# Tuning a minibinder against a DUF503 domain-containing protein

The surface this binder covers on its target, a DUF503 domain-containing protein, spans a helix, neighbouring strands and loops. It mixes acidic side chains with exposed hydrophobic ones.

Target sequence: MVVLVGEIQLHLPESSSLKDKRQVIKSLKERIGSRFNVSVAEVDFNELWQRSTVGIAVVSSAMDHAEEVMSKVVDFVERDGRAQVLDVIVEDR

Starting minibinder, 89 residues: SPDSRLGSPLRQSRYKLNAFLYNLAQDPNMGDAAKALHEFLKIAQKAETPAERAEVRREAEKLIAEFQGDPDLAKVVAELREFARLLAQ

In silico complex, binder last:
Amino acid sequence: MVVLVGEIQLHLPESSSLKDKRQVIKSLKERIGSRFNVSVAEVDFNELWQRSTVGIAVVSSAMDHAEEVMSKVVDFVERDGRAQVLDVIVEDR
Amino acid sequence: SPDSRLGSPLRQSRYKLNAFLYNLAQDPNMGDAAKALHEFLKIAQKAETPAERAEVRREAEKLIAEFQGDPDLAKVVAELREFARLLAQ
């Protein structure tokens, strides 16, 4: 059993309020959760208008599969376009 | 540091440009530059096909020309040049 965790560090340059940011982050979390077999939560910068860190956890039988799922989640966030990725930090557990 | 298993040089260069945008957006004197970089990065983030990547290269050159005369943007220009170079590969 493999557990891969990722932290996706985001900037939301078009967000002008905490409400704007939360709407985008809620939408991203819901769409990630419905499309991928992962756990997802906002894990940092919850009170900032233009920053968020989204945490992802992938459980799999194989590391290559877990990495592929994580890569697809990052791709999805990038293609959505409302948030810009500043960095992705990945660690196995 | 970013896990190399999830990043390519092109992706890493795009993340550096996103970080420059974040920093420019904090500076009230850099509003026009931040807006221009933001519009470029929206196009770059969605590019998937060779034709779309060629368009991104052309837009990068336009932005470099716009920024090149401002010494406060020299690091941004350097990274835009690296990004364009990676797109041509």
């Amino acid at each position: 059993m493999v557990v891969l965790v990722g932290e996706i560090q985001l900037h939301l340059p078009e967000s002008s309020s905490l409400k704007d940011k939360r709407q985008v982050i809620k939408s991203l979390k819901e769409r990630i959760g419905s499309r991928f077999n992962v756990s997802v939560a906002e894990v940092d910068f919850n009170e900032l208008w233009q920053r968020s860190t989204v945490g992802i956890a992938v459980v799999s039988s194989a590391m290559d599969h877990a990495e592929e799922v994580m890569s697809k989640v990052v791709d999805f966030v990038e293609r959505d376009g409302r948030a810009q990725v500043l960095d992705v930090i990945v660690e196995d557990r | 540091s970013p896990d190399s298993r999830l990043g390519s040089p092109l992706r890493q260069s795009r993340y550096k440009l996103n970080a420059f945008l974040y920093n420019l957006a904090q500076d009230p004197n850099m509003g026009d530059a931040a807006k221009a970089l933001h519009e470029f990065l929206k196009i770059a983030q969605k590019a998937e096909t060779p034709a779309e990547r060629a368009e991104v290269r052309r837009e990068a050159e336009k932005l470099i020309a716009e920024f090149q005369g401002d010494p406060d943007l020299a690091k941004v220009v350097a990274e835009l040049r690296e990004f364009a170079r990676l797109l041509a590969q």

All structures and binding outcomes here are computed, not measured. Each trial makes its swaps in the binder, working from the best design so far.

## 1. Y15H and H38K

Tyr15, in the binder's first helix, hydrogen-bonds to target Glu78 and lies against Val85, Leu86 and Val88. His38, in its second helix, touches target Pro13 and Glu14. Would Y15H with H38K be a step backward?

Yes, predicted binding worsens greatly, and no reliable bound arrangement emerges. Losing the tyrosine's broad contact may matter, but either swap could be responsible. The starting design stays.

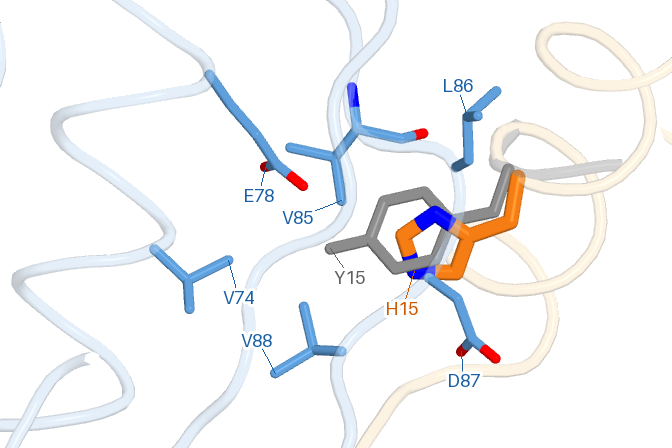
Y15H overlaid on the earlier pose, with the old side chain gray, the new one orange and target residues, including Glu78 and Val85, blue. Only one of the repeated predictions is pictured each time, with dashes for its possible hydrogen bonds; some don't hold up in repeat predictions, and the text doesn't count them.

## 2. L6Y

Leu6, in the binder's opening loop, rests on target Met70, Ser71 and Val90. If the binder carried L6Y, would binding get stronger?

Yes, it is predicted to get much stronger, and the swap is kept. Tyr6 meets target Val74, Val88 and Val90, and its larger ring plausibly covers this hydrophobic patch better. The gain comes even though target Glu78 loses its salt bridge to binder Arg14 and its packing against binder Gln45.

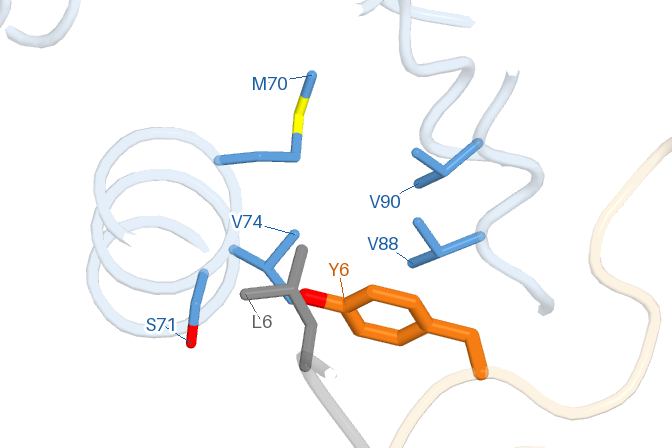
L6Y near target Met70, Val74, Val88 and Val90, with the old binder overlaid on the new pose.

## 3. S4D

Ser4, in the same binder loop, has no lasting contact with the target. True or false: S4D would cost some binding.

True, and the computed loss is large, so serine stays. Asp4 finds no steady partner either, while binder Tyr6 adds target Ser71 and binder Arg14 regains target Glu78. These contacts do not explain the loss, though added negative charge may suit this acidic surface poorly.

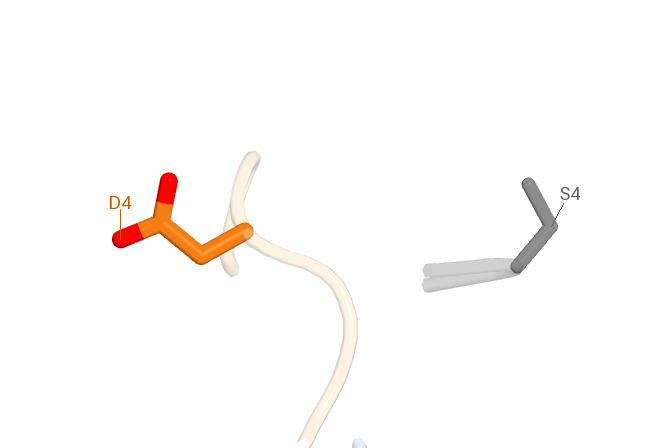
S4D, with the old binder overlaid on the new pose and no target residue close enough to draw.

## 4. D3H

Binder Asp3, next door, also lacks a steady partner. Could D3H cost the binder some of its grip?

Yes, the modelled grip loosens, and the swap is dropped. Yet His3 reaches target Ile89 and Glu91, and binder Ser1 reaches target Asp92. The cause is unclear, but additional contacts evidently need not make a better design.

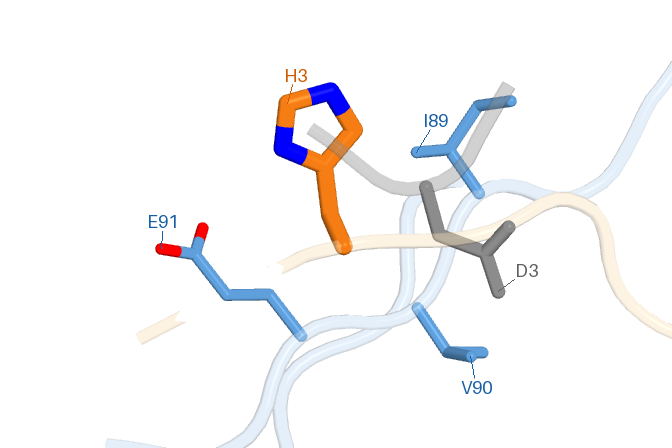
D3H near target Ile89, Val90 and Glu91, with the old binder overlaid on the new pose.

## 5. L41E

Leu41, in the binder's second helix, only grazes target Gln84. In which direction does L41E push binding?

Neither way: predicted binding stays about level, and leucine remains. Glu41 hydrogen-bonds to target Gln84, but that bond may merely repay the cost of drawing a charged group away from water.

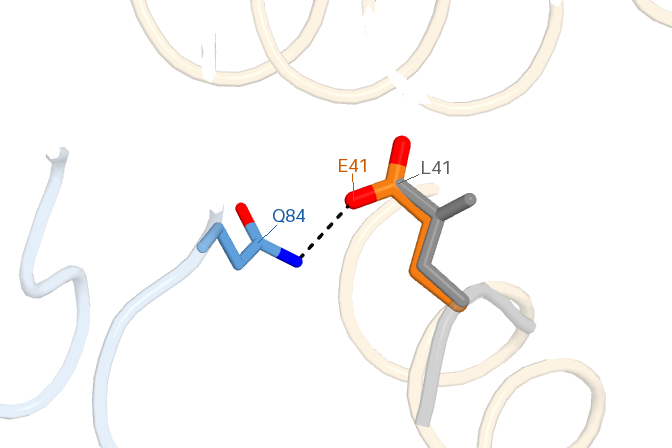
L41E beside target Gln84.

## 6. Y15R

Binder Tyr15 hydrogen-bonds to target Glu78 and lies along the strand from Val85 to Val88. Could Y15R boost affinity?

Yes, predicted affinity rises, and the swap is carried forward. Arg15 forms a salt bridge with target Glu78 and still touches Val85, so charge pairing may outweigh the lost ring packing. The binder's loop contacts also change: Arg5 pairs with target Glu67, and Tyr6 trades target Val74 and Val88 for Met70 and Ser71.

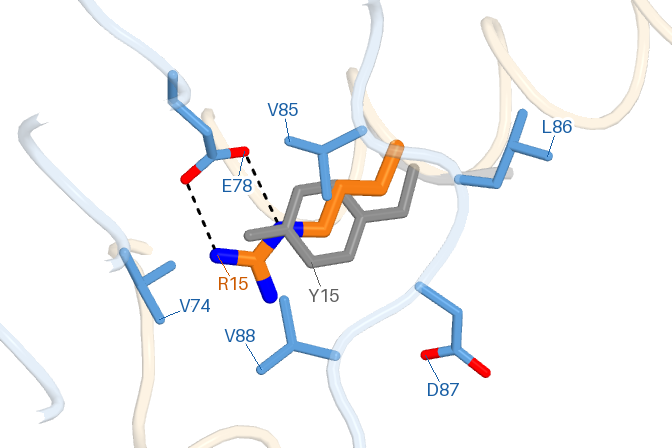
Y15R with target Val74, Glu78 and Val85 through Val88.

## 7. D3W

Binder Asp3 now brushes target Val88 and Val90. Would D3W be a step backward?

Yes, computed binding worsens, so aspartate stays. Trp3 leans on target Val90, and binder Gln45 meets target Gly81, neither of which explains the decline. Since histidine also fares worse here, aspartate may help the loop hold a useful shape.

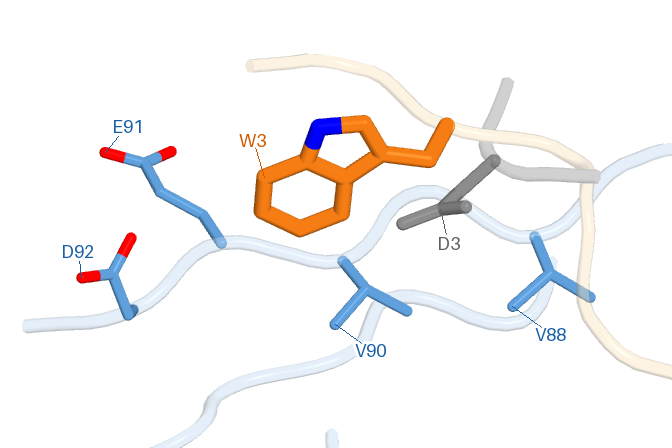
D3W near target Val88, Val90, Glu91 and Asp92.

## 8. L21H and Y22N

In the binder's first helix, Leu21 skims target Gln84, while Tyr22 sits against target His11 and Arg51. With L21H and Y22N, would binding get stronger?

No, it is predicted to weaken sharply, and neither swap is kept. His21 touches target Pro13 and hydrogen-bonds to Gln84, while Asn22 touches target His11 and Leu86 but misses Arg51. Binder Asp3 also nears the like-charged target Asp87. Losing the aromatic ring is one plausible cause among these changes.

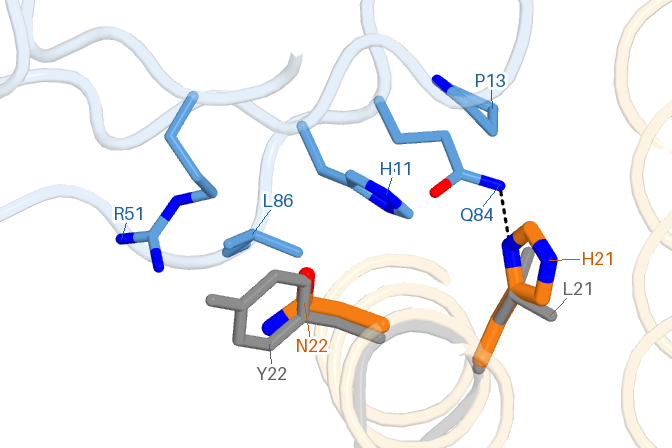
L21H and Y22N among target His11, Pro13, Arg51, Gln84 and Leu86.

## 9. S1H and Y6L

Binder Ser1 lightly touches target Val88 and Val90, and binder Tyr6 covers target Glu67, Met70, Ser71 and Val90. True or false: S1H with Y6L would cost some binding.

True, much predicted binding is lost, and both are discarded. His1 hydrogen-bonds to target Glu67, and Leu6 contacts target Ser71, Val74 and Val90. Trial 2 suggests that removing the tyrosine hurts, though the effect of His1 is unknown.

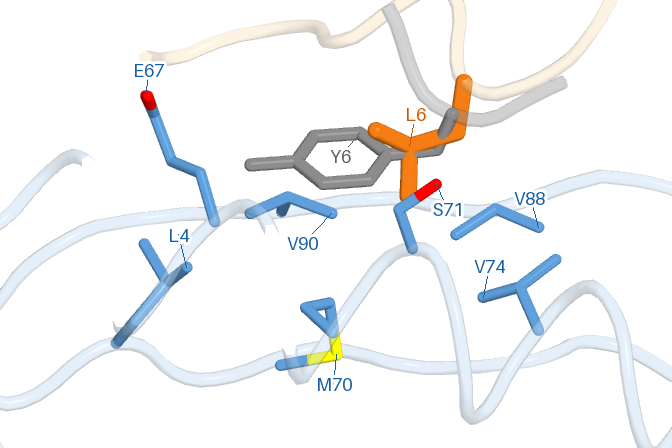
Y6L near target Glu67, Met70, Ser71, Val74 and Val90.

## 10. Y6H

Binder Tyr6 spans the target's helix and its strand residue Val90. Could Y6H cost the binder some grip?

Yes, the modelled grip loosens greatly, so tyrosine stays. His6 holds no steady contact with the target. A ring alone seems insufficient: histidine is smaller and more polar, and tyrosine's broad face probably suits this patch better than either histidine or leucine.

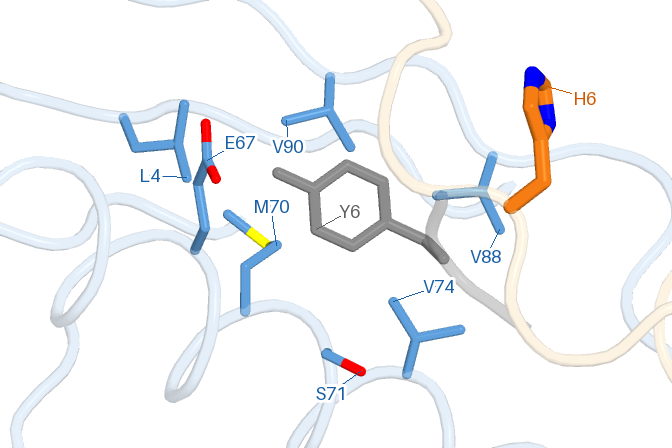
Y6H with target Glu67, Met70, Ser71 and Val90 among the surrounding residues.

## 11. N18Y and L21M

Asn18, in the binder's first helix, rests on target Gln84 and hydrogen-bonds to the backbone of Val85. Binder Leu21 just reaches that same glutamine. In which direction do N18Y and L21M push binding?

Steeply downward in the prediction, leaving no dependable bound structure. Both are dropped. Tyrosine may be too bulky to reproduce asparagine's backbone bond, although the methionine could contribute.

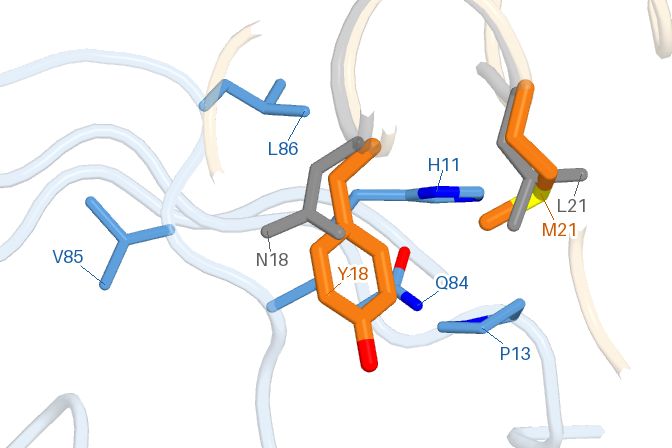
N18Y and L21M overlaid on the earlier pose, near target Pro13, Gln84 and Val85.

## 12. R5L and R11Y

Binder Arg5 pairs with target Glu67. Arg11, in the binder's first helix, pairs with target Asp75 and touches Glu78, but sits near the like-charged Arg79. Could R5L with R11Y boost affinity?

No, expected affinity falls greatly, and the binder cannot be placed with confidence. Both arginines stay. Removing their positive charges together probably spoils the match to the target's acidic helix.

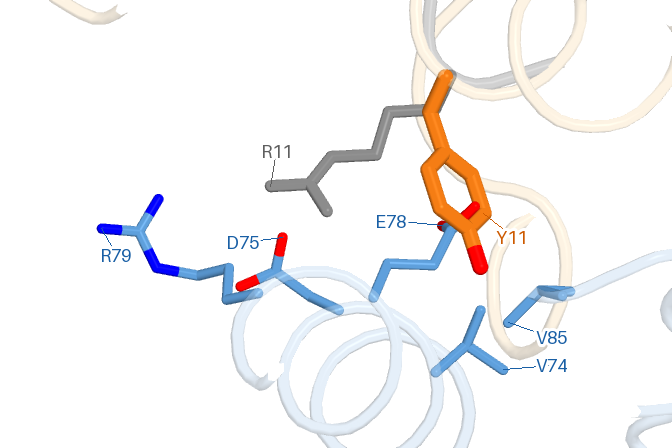
R11Y overlaid on the earlier pose, near target Asp75, Glu78 and Arg79.

## 13. A19V and A25S

In the binder's first helix, Ala19 scarcely reaches target Leu86, and Ala25 has no regular partner. Would A19V with A25S be a step backward?

No, it is a predicted step forward, and both are kept. Val19 settles against target Leu86, Ser25 remains without steady contact, and binder Gln45 meets target Gly81. Valine may fill a small hydrophobic gap, but neither swap is tested alone.

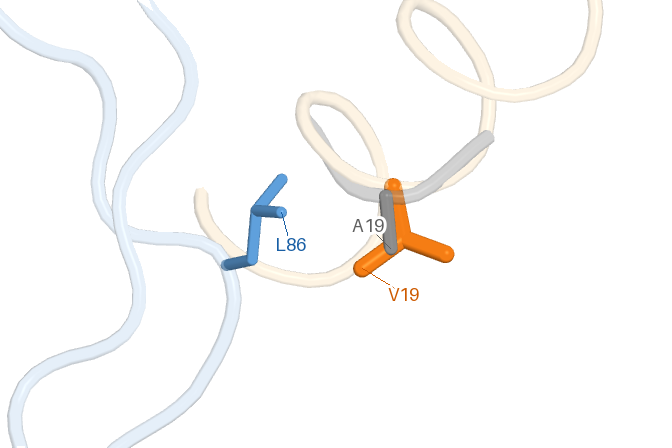
A19V beside target Leu86.

## 14. R11Y and K42R

Binder Arg11 forms a salt bridge with target Asp75, as does Lys42, in the binder's second helix, with target Glu14. With R11Y and K42R, would binding get stronger?

No, computed binding weakens, and the pair is set aside. Tyr11 touches target Glu78, while Arg42 hardly reaches target Glu14 despite keeping the charge. The lost salt bridges probably outweigh gains elsewhere, including a hydrogen bond from binder His38 to target Glu14.

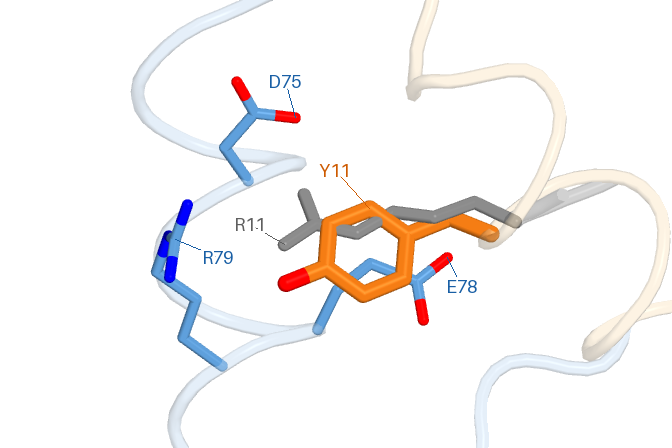
R11Y with target Asp75, Glu78 and Arg79.

## 15. G69D

Gly69 lies in a binder loop with no persistent target contact. True or false: G69D would cost some binding.

False; predicted binding is about the same, and glycine stays. Asp69 makes no steady contact either. Compared with trial 3, this suggests that the cost of a negative charge depends on its location.

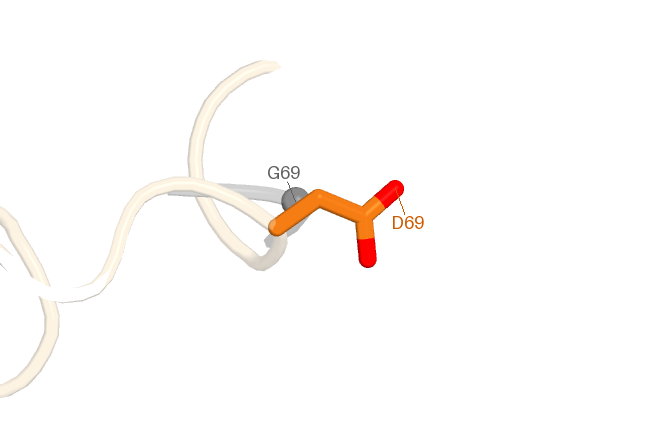
G69D, with no target residue near enough to draw.

## 16. N18L and Y22E

Binder Asn18 bonds to the backbone of target Val85, while binder Tyr22 lies against target His11 and Arg51, hydrogen-bonding to the latter. Could N18L with Y22E cost the binder some grip?

Yes, the predicted grip loosens drastically, with no trustworthy placement, and both are rejected. Leucine's side chain cannot hydrogen-bond, and glutamate, though opposite in charge to arginine, offers no ring for packing. Either loss could be decisive.

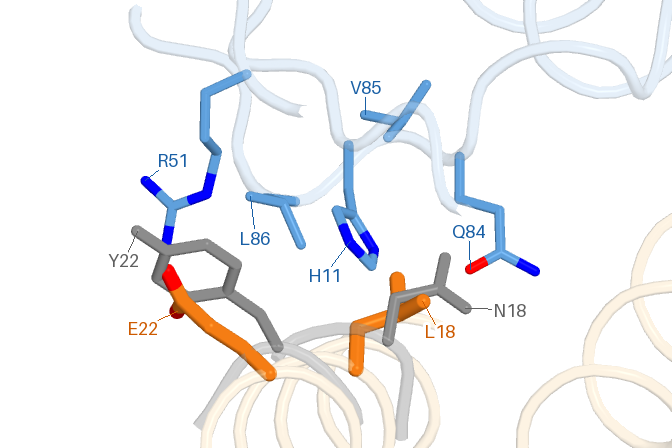
N18L and Y22E near target His11, Arg51, Gln84 and Val85.

## 17. R15Y and V19A

Binder Arg15 pairs with target Glu78, and binder Val19 rests on target Leu86. In which direction do R15Y and V19A push binding?

Downward, by prediction, so neither is kept. Tyr15 recovers its hydrogen bond and strand packing, but Ala19 only brushes target Leu86, and binder Arg5 loses target Glu67. This agrees with trial 6 in favoring arginine, without isolating valine's contribution.

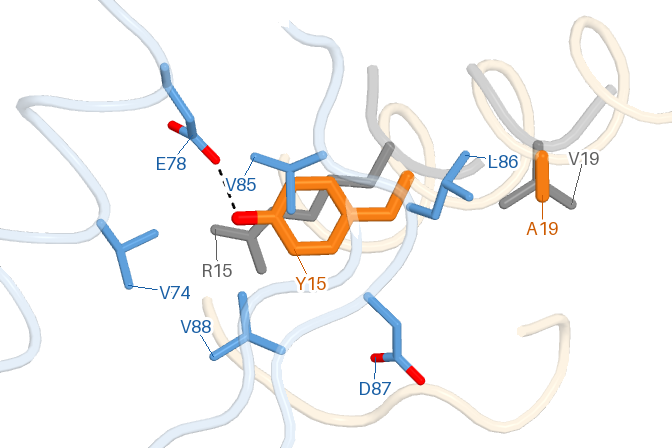
R15Y and V19A with target Glu78 and Val85 through Val88.

## What this target wants from a binder

The best design overall comes from trial 13. It carries L6Y, Y15R, A19V and A25S, and is predicted to bind far better than the start, with a confidently modelled interface.

Final sequence: SPDSRYGSPLRQSRRKLNVFLYNLSQDPNMGDAAKALHEFLKIAQKAETPAERAEVRREAEKLIAEFQGDPDLAKVVAELREFARLLAQ

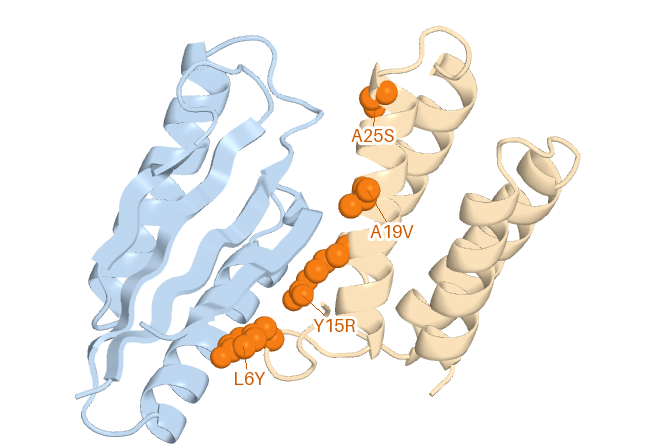
The final complex, with the target pale blue, the binder pale orange and side chains that differ from the start as orange spheres.

The predictions favor positive side chains facing the target's acids: binder Arg5, Arg11 and Arg15 meet Glu67, Asp75 and Glu78 on the target's helix, and binder Lys42 meets target Glu14. They also favor a broad aromatic ring at binder position 6, over target Met70, Ser71 and Val90. Single swaps support Tyr6 and Arg15 directly.

Support for the other charges comes from paired swaps. So does the case for a compact hydrogen-bonding side chain at binder position 18, facing the backbone of target Val85, a small branched hydrophobe at 19 against target Leu86, and an aromatic at 22 against target His11 and Arg51.

The predictions disfavor stripping away these salt bridges, shrinking binder Tyr6, or placing aspartate at binder position 4 or bulky rings at position 3. Even a loop residue that scarcely meets the target can matter, and a new contact alone is no assurance of better predicted binding.